Nanobody design against the FAD assembly factor SdhE

The target was the FAD assembly factor SdhE from Alphaproteobacteria, possibly a single domain of it.

Target sequence: MNDEITNLKKIIRYRSLYSGTKETDIIYKRIIIDKLDNLNKEELLLLSSLFNEISDNVIFNFLTKKSKPSIKYQDLINKLINET

Starting nanobody, numbered sequentially along the chain: DVQLVESGGGLVQPGGSLRLSCAASGRTFSYLPMGWFRQAPGKAREFVVAIKLSGITYDAVSLEGRFTISRDNAKNTVYLQINSLRPEDTAVYYCASGVIYPTRDGSESFYWLYWGQGTLVTVSS

Backbone model:
Amino acid sequence: MNDEITNLKKIIRYRSLYSGTKETDIIYKRIIIDKLDNLNKEELLLLSSLFNEISDNVIFNFLTKKSKPSIKYQDLINKLINET
Amino acid sequence: DVQLVESGGGLVQPGGSLRLSCAASGRTFSYLPMGWFRQAPGKAREFVVAIKLSGITYDAVSLEGRFTISRDNAKNTVYLQINSLRPEDTAVYYCASGVIYPTRDGSESFYWLYWGQGTLVTVSS
């Protein structure tokens, strides 16, 4: 149980650090990595799906409000952007 | 949590075909990859096939394309079609779900979180 959430956070953290550009890495750290402990298991699974389905360039545009995500991801993205 | 329940196992003759089903419960099915594993008596659990939400599939090379995965998102169900069955295909088949992440060399890896109880397939004449 704790191992599952811990492993999910490790997977997401690893993916976020190796996005391919410095600009994306900075945004991923501030908006995603620093907020991982605020996410529940379902949100972590959905975030993993986001990384699996959507390219870093498109995710970056969601996080910087340059484009709007689909309904599936809207609540997650809004939580990440609007939280401390 | 995701609960996975396999069905469709049974006794089949060599050269035959069989279709296994895996019913998934829970909200997360709609965004998780799904896969099939098998475990023959006395052997380690073996990857068979996986499918992403996008429909992209991953097959174990050693199984020569005899195993086809598909998913029906409206029914929260994944299927395994097994063709040209051989005695060495005798195993307990497990449905699994988890997450995908990229590895350093640009390939993808799976972390399998959820497992069904399995369904037995026996291939004998």
């Amino acid at each position: 149980m704790n191992d599952e959430i811990t492993n999910l956070k490790k997977i997401i953290r690893y993916r976020s650090l190796y996005s391919g550009t410095k600009e994306t890495d900075i945004i991923y750290k501030r908006i995603i990595i620093d907020k991982l402990d605020n996410l529940n298991k379902e949100e972590l699974l959905l975030l993993s799906s986001l990384f699996n389905e959507i390219s870093d360039n498109v995710i970056f545009n969601f996080l910087t409000k340059k484009s709007k995500p689909s309904i599936k991801y809207q609540d997650l993205i809004n939580k990440l952007i609007n939280e401390t | 949590d995701v609960q996975l329940v396999e069905s469709g196992g049974g006794l089949v003759q060599p050269g035959g075909s069989l279709r296994l089903s895996c019913a998934a419960s829970g909200r997360t099915f709609s965004y998780l990859p799904m896969g099939w594993f098998r475990q023959a008596p006395g052997k380690a659990r073996e990857f068979v096939v996986a499918i992403k939400l996008s429909g992209i599939t991953y097959d174990a090379v050693s199984l020569e394309g005899r195993f086809t995965i598909s998913r029906d998102n409206a029914k929260n169900t994944v299927y395994l079609q097994i063709n040209s069955l051989r005695p060495e295909d005798t195993a307990v088949y497990y449905c699994a779900s988890g997450v995908i992440y990229p590895t350093r060399d640009g390939s993808e890896s799976f972390y399998w979180l959820y497992w069904g109880q399995g369904t037995l397939v026996t291939v004998s004449s």

Every structure and binding outcome here is an in silico prediction, and none was measured.

The first candidate made the change R104P in the nanobody's CDR3, where the arginine only grazed target Y14. Predicted affinity was essentially unchanged, and the starting design remained the incumbent. The proline did settle against Y14, as its compact ring can against an aromatic side chain, but that contact alone brought no evident benefit.

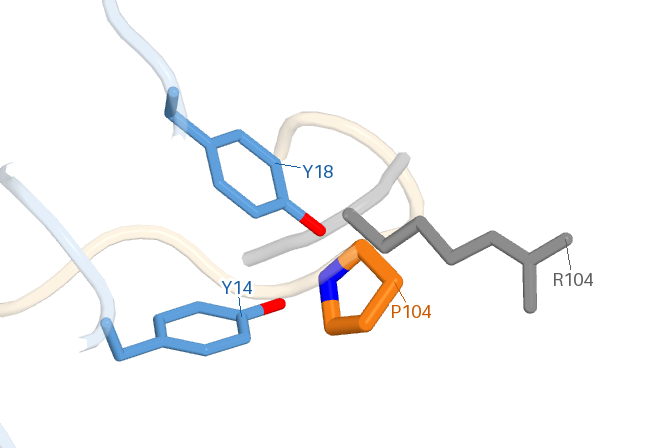
R104P is shown near target Y14 and Y18, with the old side chain gray, the new one orange and target residues blue. In every panel, a dashed line is a polar contact in that particular model; only those that persist from model to model count as bonds in the text.

Next came R27K/L53G. In the binder's CDR1, R27 formed a salt bridge with target E42, while L53 in CDR2 rested against target E53. The pair was predicted to impair binding and was dropped. The model could not place this candidate reliably, so its contacts are unknown. Lysine keeps the charge but loses arginine's broad hydrogen-bonding group, and glycine removes a side chain altogether; either could have been responsible.

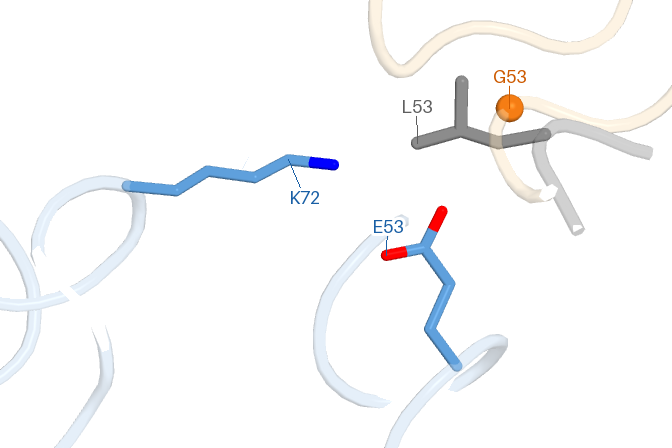
L53G is shown with target E53 and K72.

I100V/R104P revisited the proline alongside a second CDR3 change. Binder I100 lay against target N52, and R104 skimmed Y14. This candidate was a better predicted binder and became the incumbent. V100 still met N52 and P104 leaned on Y14, although binder Y114 lost its hydrogen bond to target K41. Since R104P alone had been neutral, the gain probably came from the valine or from the two together. The shorter side chain may fit more easily beside the polar N52.

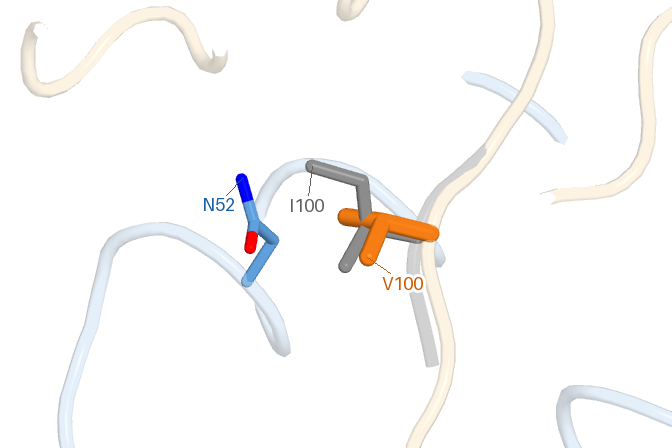
I100V is shown beside target N52.

L32F changed a CDR1 leucine that touched target L45. Predicted affinity fell sharply, and the leucine stayed. No dependable model of the complex emerged. Phenylalanine is also hydrophobic, so the likely difficulty was shape, with a large, flat ring fitting poorly where two leucines had met.

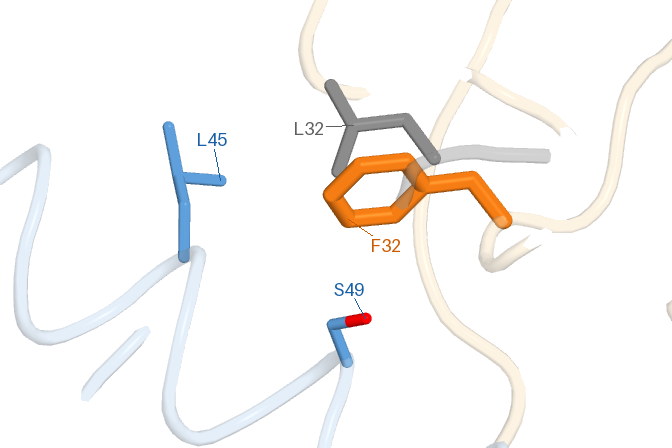
L32F is shown with target L45 and S49.

Y111F removed the hydroxyl from a CDR3 tyrosine that hydrogen-bonded to target N7 and lay against N7 and I11. The result was a much poorer predicted binder and was set aside. Its position on the target was uncertain, but because the two side chains differ only by that hydroxyl, losing the bond to N7 is the natural explanation.

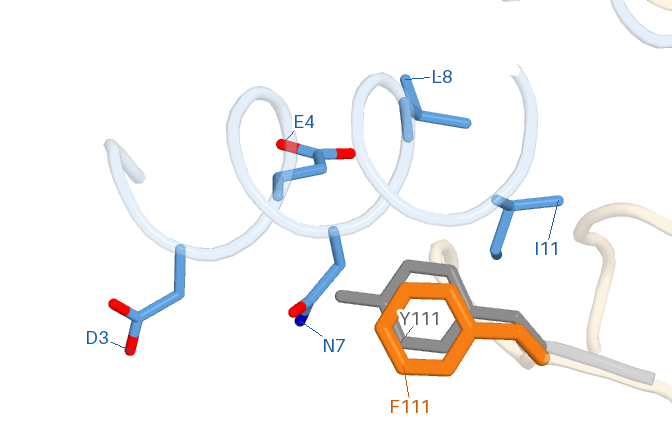
Y111F is shown with target D3, E4, N7, L8 and I11.

Y101H/Y114I replaced two other CDR3 tyrosines. In the incumbent, Y101 contacted target I11 and Y114 contacted target L45. Together the changes were predicted to impair binding severely, and neither was kept. With no trustworthy pose, their effects could not be separated. Histidine offers a smaller, more polar ring to the hydrophobic I11, while isoleucine lacks tyrosine's reach and hydroxyl.

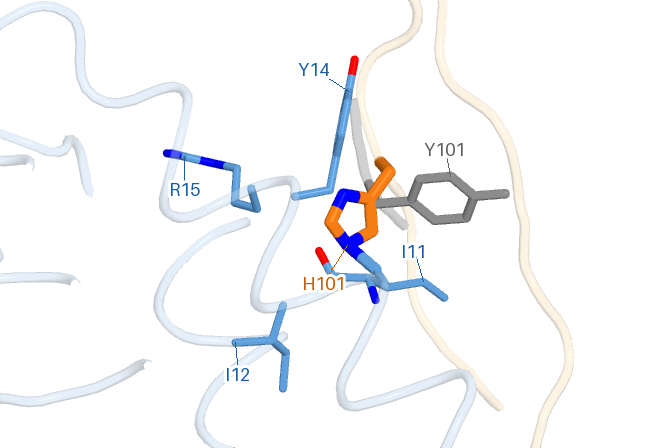
Y101H is shown with target I11, I12, Y14 and R15.

V100P/P102L put a proline at one CDR3 position and removed one from another. Binder V100 had been touching target N52, and P102 target R15. Predicted affinity fell, leaving the incumbent in place, and the new contacts could not be established. Proline restricts the backbone and has no amide hydrogen to donate, so either change may have altered the loop's course across the target.

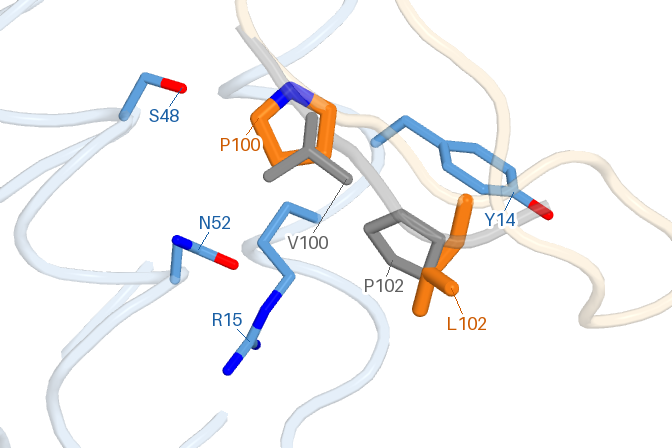
The V100P/P102L variant is laid onto the earlier design's pose, with target Y14, R15, S48 and N52.

In V99A/P102I, the CDR3 residues replaced were a valine that met target L8 and S48 and the proline next to target R15. This was a far poorer predicted binder and was discarded. The model found no convincing arrangement for it. Alanine might leave a gap at L8, and isoleucine might loosen a turn held by proline, but the pairing does not show which mattered more.

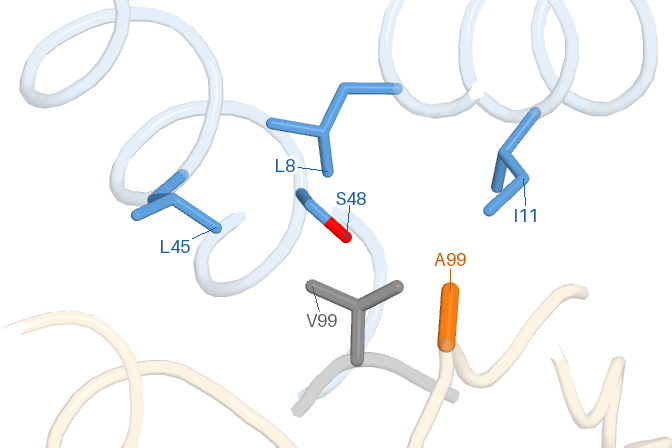
V99A is shown with target L8, I11, L45 and S48.

Y31R/P102Y involved both CDR1 and CDR3. Binder Y31 lay across target L45, L46, S49 and K72 and made a backbone hydrogen bond to S49, while P102 contacted R15. Predicted affinity dropped steeply, and the incumbent stood. The binding geometry was unresolved. Arginine would bring a positive charge close to K72 and cover the two leucines less well, and the loss of P102 was again a possible contributor.

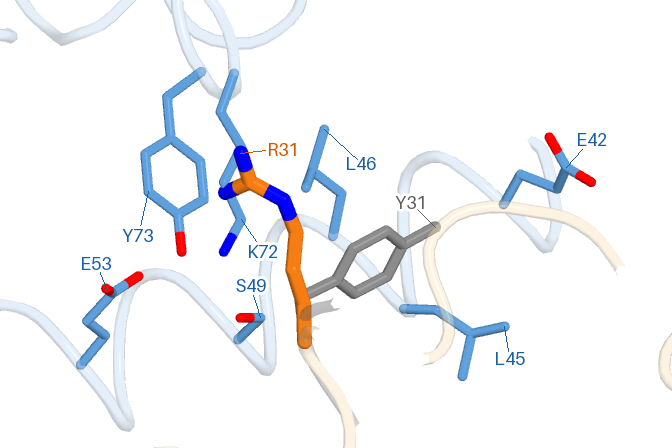
The Y31R variant is laid onto the earlier design's pose, with target E42, L45, L46, S49, E53, K72 and Y73.

P33A changed a CDR1 proline that had no consistent contact with the target. It was predicted to improve binding and joined I100V/R104P in the new incumbent. The alanine also stayed clear of the target, but the surrounding contacts shifted. Binder T28 gained contact with target E42 and L45, V100 formed a backbone hydrogen bond to N52, and L113 lost touch with L8. Releasing the proline's constraint may have let CDR1 and the neighboring CDR3 seat themselves more favorably.

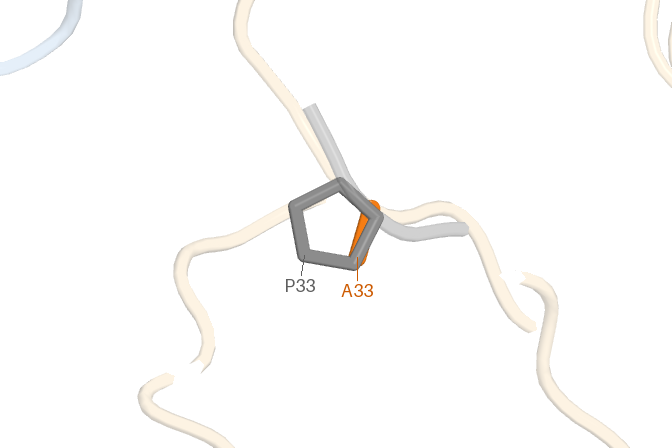
P33A is shown, with no target residue close enough to be drawn.

On this background, L32I exchanged the binder leucine against target L45 for its isomer. Predicted affinity fell a long way, and the change was rejected. Isoleucine scarcely reached L45, and the backbone hydrogen bond from binder V100 to target N52 disappeared. The two residues are the same size but branch at different points, which again suggests that shape governs this position.

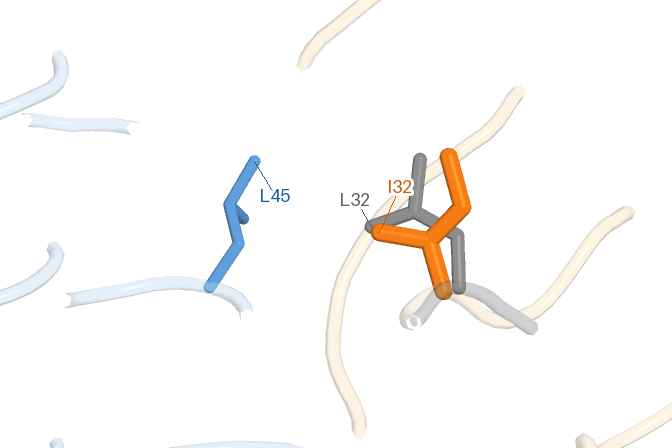
L32I is shown beside target L45.

Y111F was then tried in the incumbent containing A33, where the tyrosine hydrogen-bonded to target N7 and touched N7, L8 and I11. It was again a poorer predicted binder, by a smaller margin than before, and was not adopted. The phenylalanine still met N7 and I11 but could not make the hydrogen bond. Binder L32 also came away from L45, and V100 lost its backbone bond to N52. The hydroxyl may therefore help hold the wider interface in register.

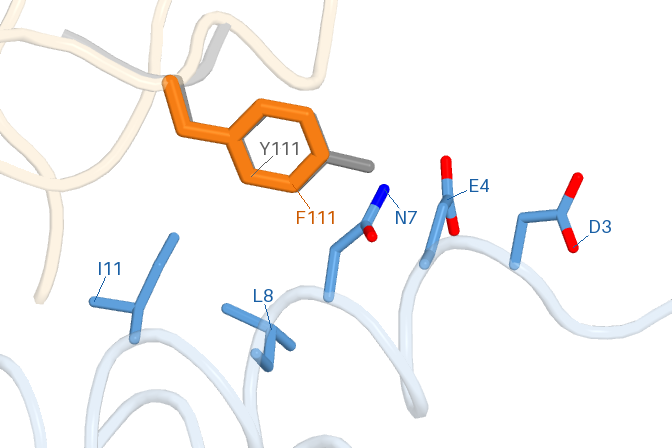
Y111F in the A33 background is shown with target D3, E4, N7, L8 and I11.

Y31A/V99A trimmed two binder side chains to methyl groups. Y31 now covered target L45, L46 and K72, and V99 met L8 and S48. The candidate was predicted to impair binding greatly and went no further. It yielded no reliable pose. Removing hydrophobic surface from both loops is a plausible cause, though neither alanine was tested alone.

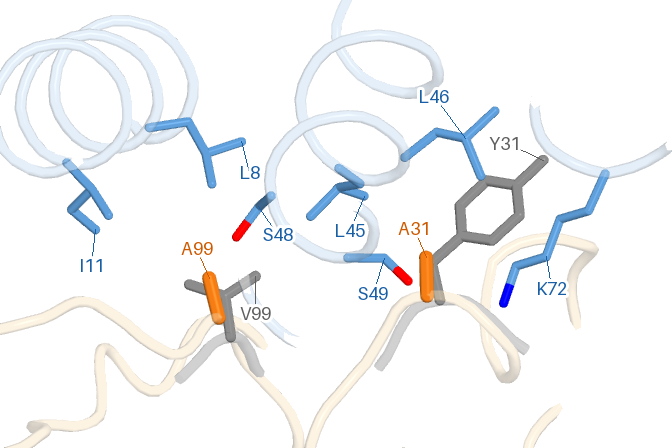
Y31A/V99A is shown with target L8, I11, L45, L46, S48, S49 and K72.

L32V placed a smaller residue at the binder's leucine contact with target L45. Predicted affinity fell, and L32 was retained. Valine made only marginal contact with L45, and new contacts from binder Y31 to target E42 and from L113 to L8 did not compensate. With phenylalanine, isoleucine and valine all unfavorable, leucine's particular reach and branching seem to suit this spot. The contacts do not explain why valine cost less than isoleucine.

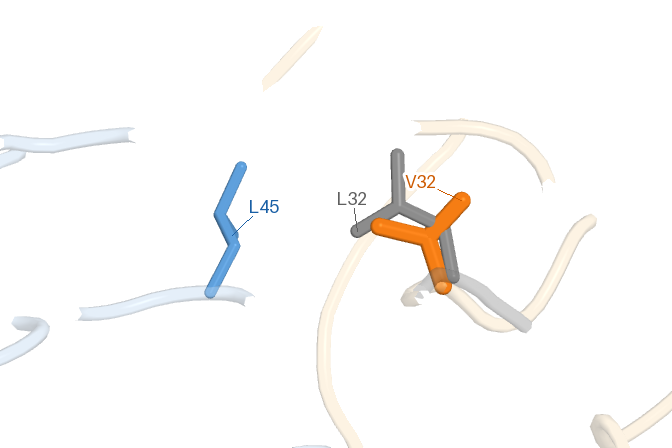
L32V is shown beside target L45.

Y101L swapped the CDR3 tyrosine against target I11 for an aliphatic residue. It gave a much poorer predicted binder, so the incumbent was unchanged. The leucine actually touched more of the target, reaching I11, R15, S48 and F51, while binder P104 gained target Y18 and Y114 gained E4. However, binder Y111 lost both its hydrogen bond and its other contact with N7, S30 lost a backbone hydrogen bond to target K72, and framework D1 came near the like-charged target E4. The nanobody appears to have shifted, trading well-matched polar interactions for less useful contacts.

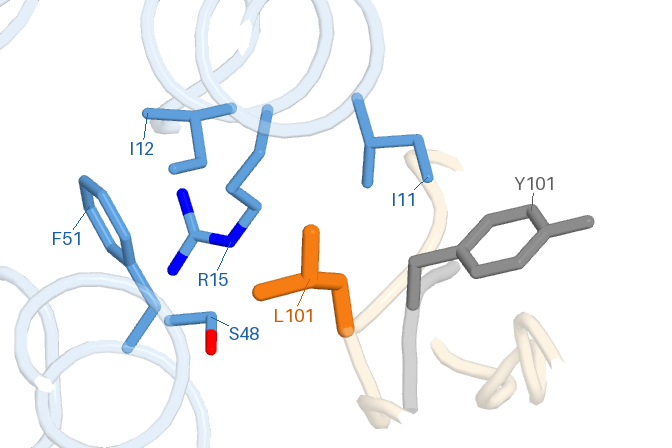
Y101L is shown with target I11, I12, R15, S48 and F51.

Y31I/L53W altered the CDR1 tyrosine over target L45, L46 and K72, together with the CDR2 leucine against target S49 and E53. Predicted affinity fell heavily, and both changes were abandoned. The model did not settle on a placement. Isoleucine may have covered too little of the tyrosine's patch, or tryptophan may have crowded its neighbors.

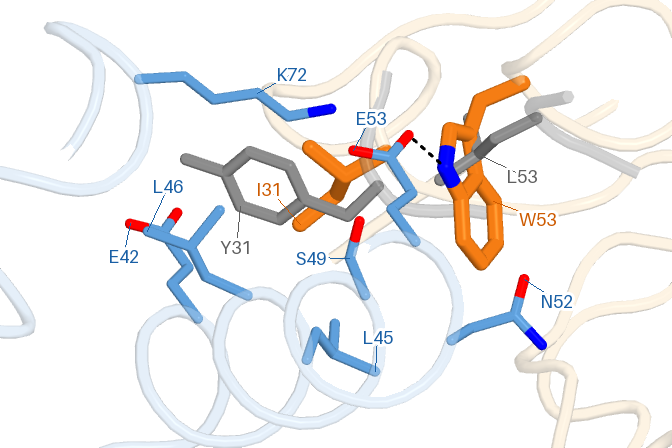
Y31I/L53W is shown with target E42, L45, L46, S49, N52, E53 and K72.

M34T changed a methionine at the end of CDR1 that made no lasting contact with the target. Predicted affinity rose, and this candidate became the incumbent. The threonine did not engage the target either, so the contacts leave the gain unexplained. This position usually faces into a nanobody's core, and an indirect effect on how CDR1 is supported is possible.

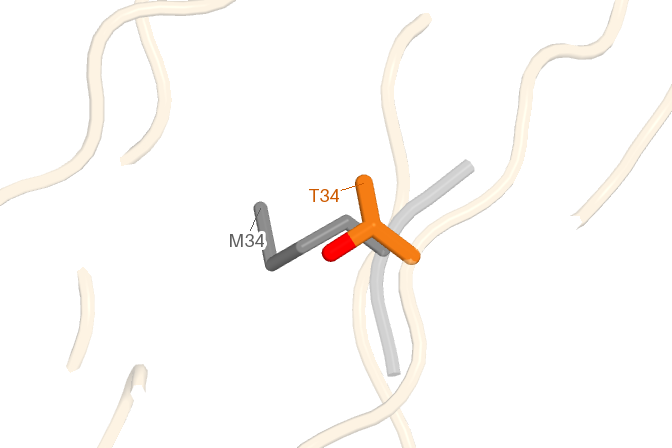
M34T is shown, with no target residue close enough to be drawn.

The best design overall carried P33A/M34T/I100V/R104P. It was a far better predicted binder than the starting nanobody, although confidence in its modelled interface was only moderate.

Final sequence: DVQLVESGGGLVQPGGSLRLSCAASGRTFSYLATGWFRQAPGKAREFVVAIKLSGITYDAVSLEGRFTISRDNAKNTVYLQINSLRPEDTAVYYCASGVVYPTPDGSESFYWLYWGQGTLVTVSS

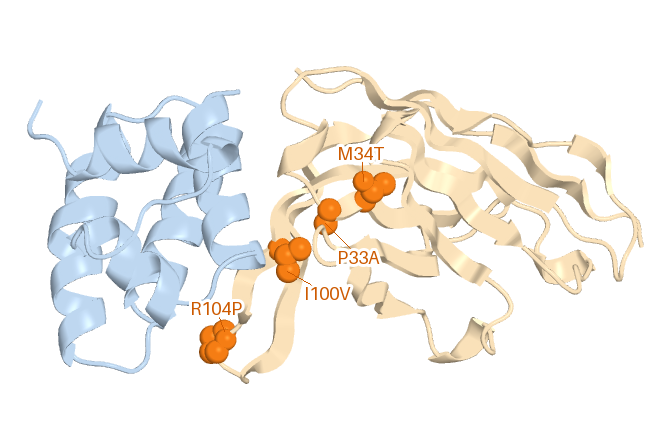
The whole final complex is shown with the target pale blue, the binder pale orange and the side chains that differ from the start as orange spheres.

The predictions favor a binder that covers the target's mainly helical surface around L8, I11, L45 and L46 with closely fitted hydrophobic side chains and satisfies the polar residues nearby. Single changes gave the firmest evidence, favoring leucine at binder position 32 against L45, tyrosine at 101 against I11, and tyrosine at 111, with its hydroxyl, against N7. The best design also kept Y31 over L45, L46 and K72, V99 against L8 and S48, P102 against R15 and Y18, and L53 beside E53, though these were only ever changed in pairs. Its other polar contacts included salt bridges from binder D1 to target K41 and from R27 to E42, a hydrogen bond from Y114 to K41, and a backbone hydrogen bond from V100 to N52.

The predictions argue against reshaping L32, removing the Y111 hydroxyl or accepting extra contacts that displace hydrogen bonds, and they suggest caution in replacing Y31, V99 or P102. They favor keeping those side chains and making modest adjustments around them, with valine at 100 alongside proline at 104, and alanine and threonine at 33 and 34, just behind the contact surface.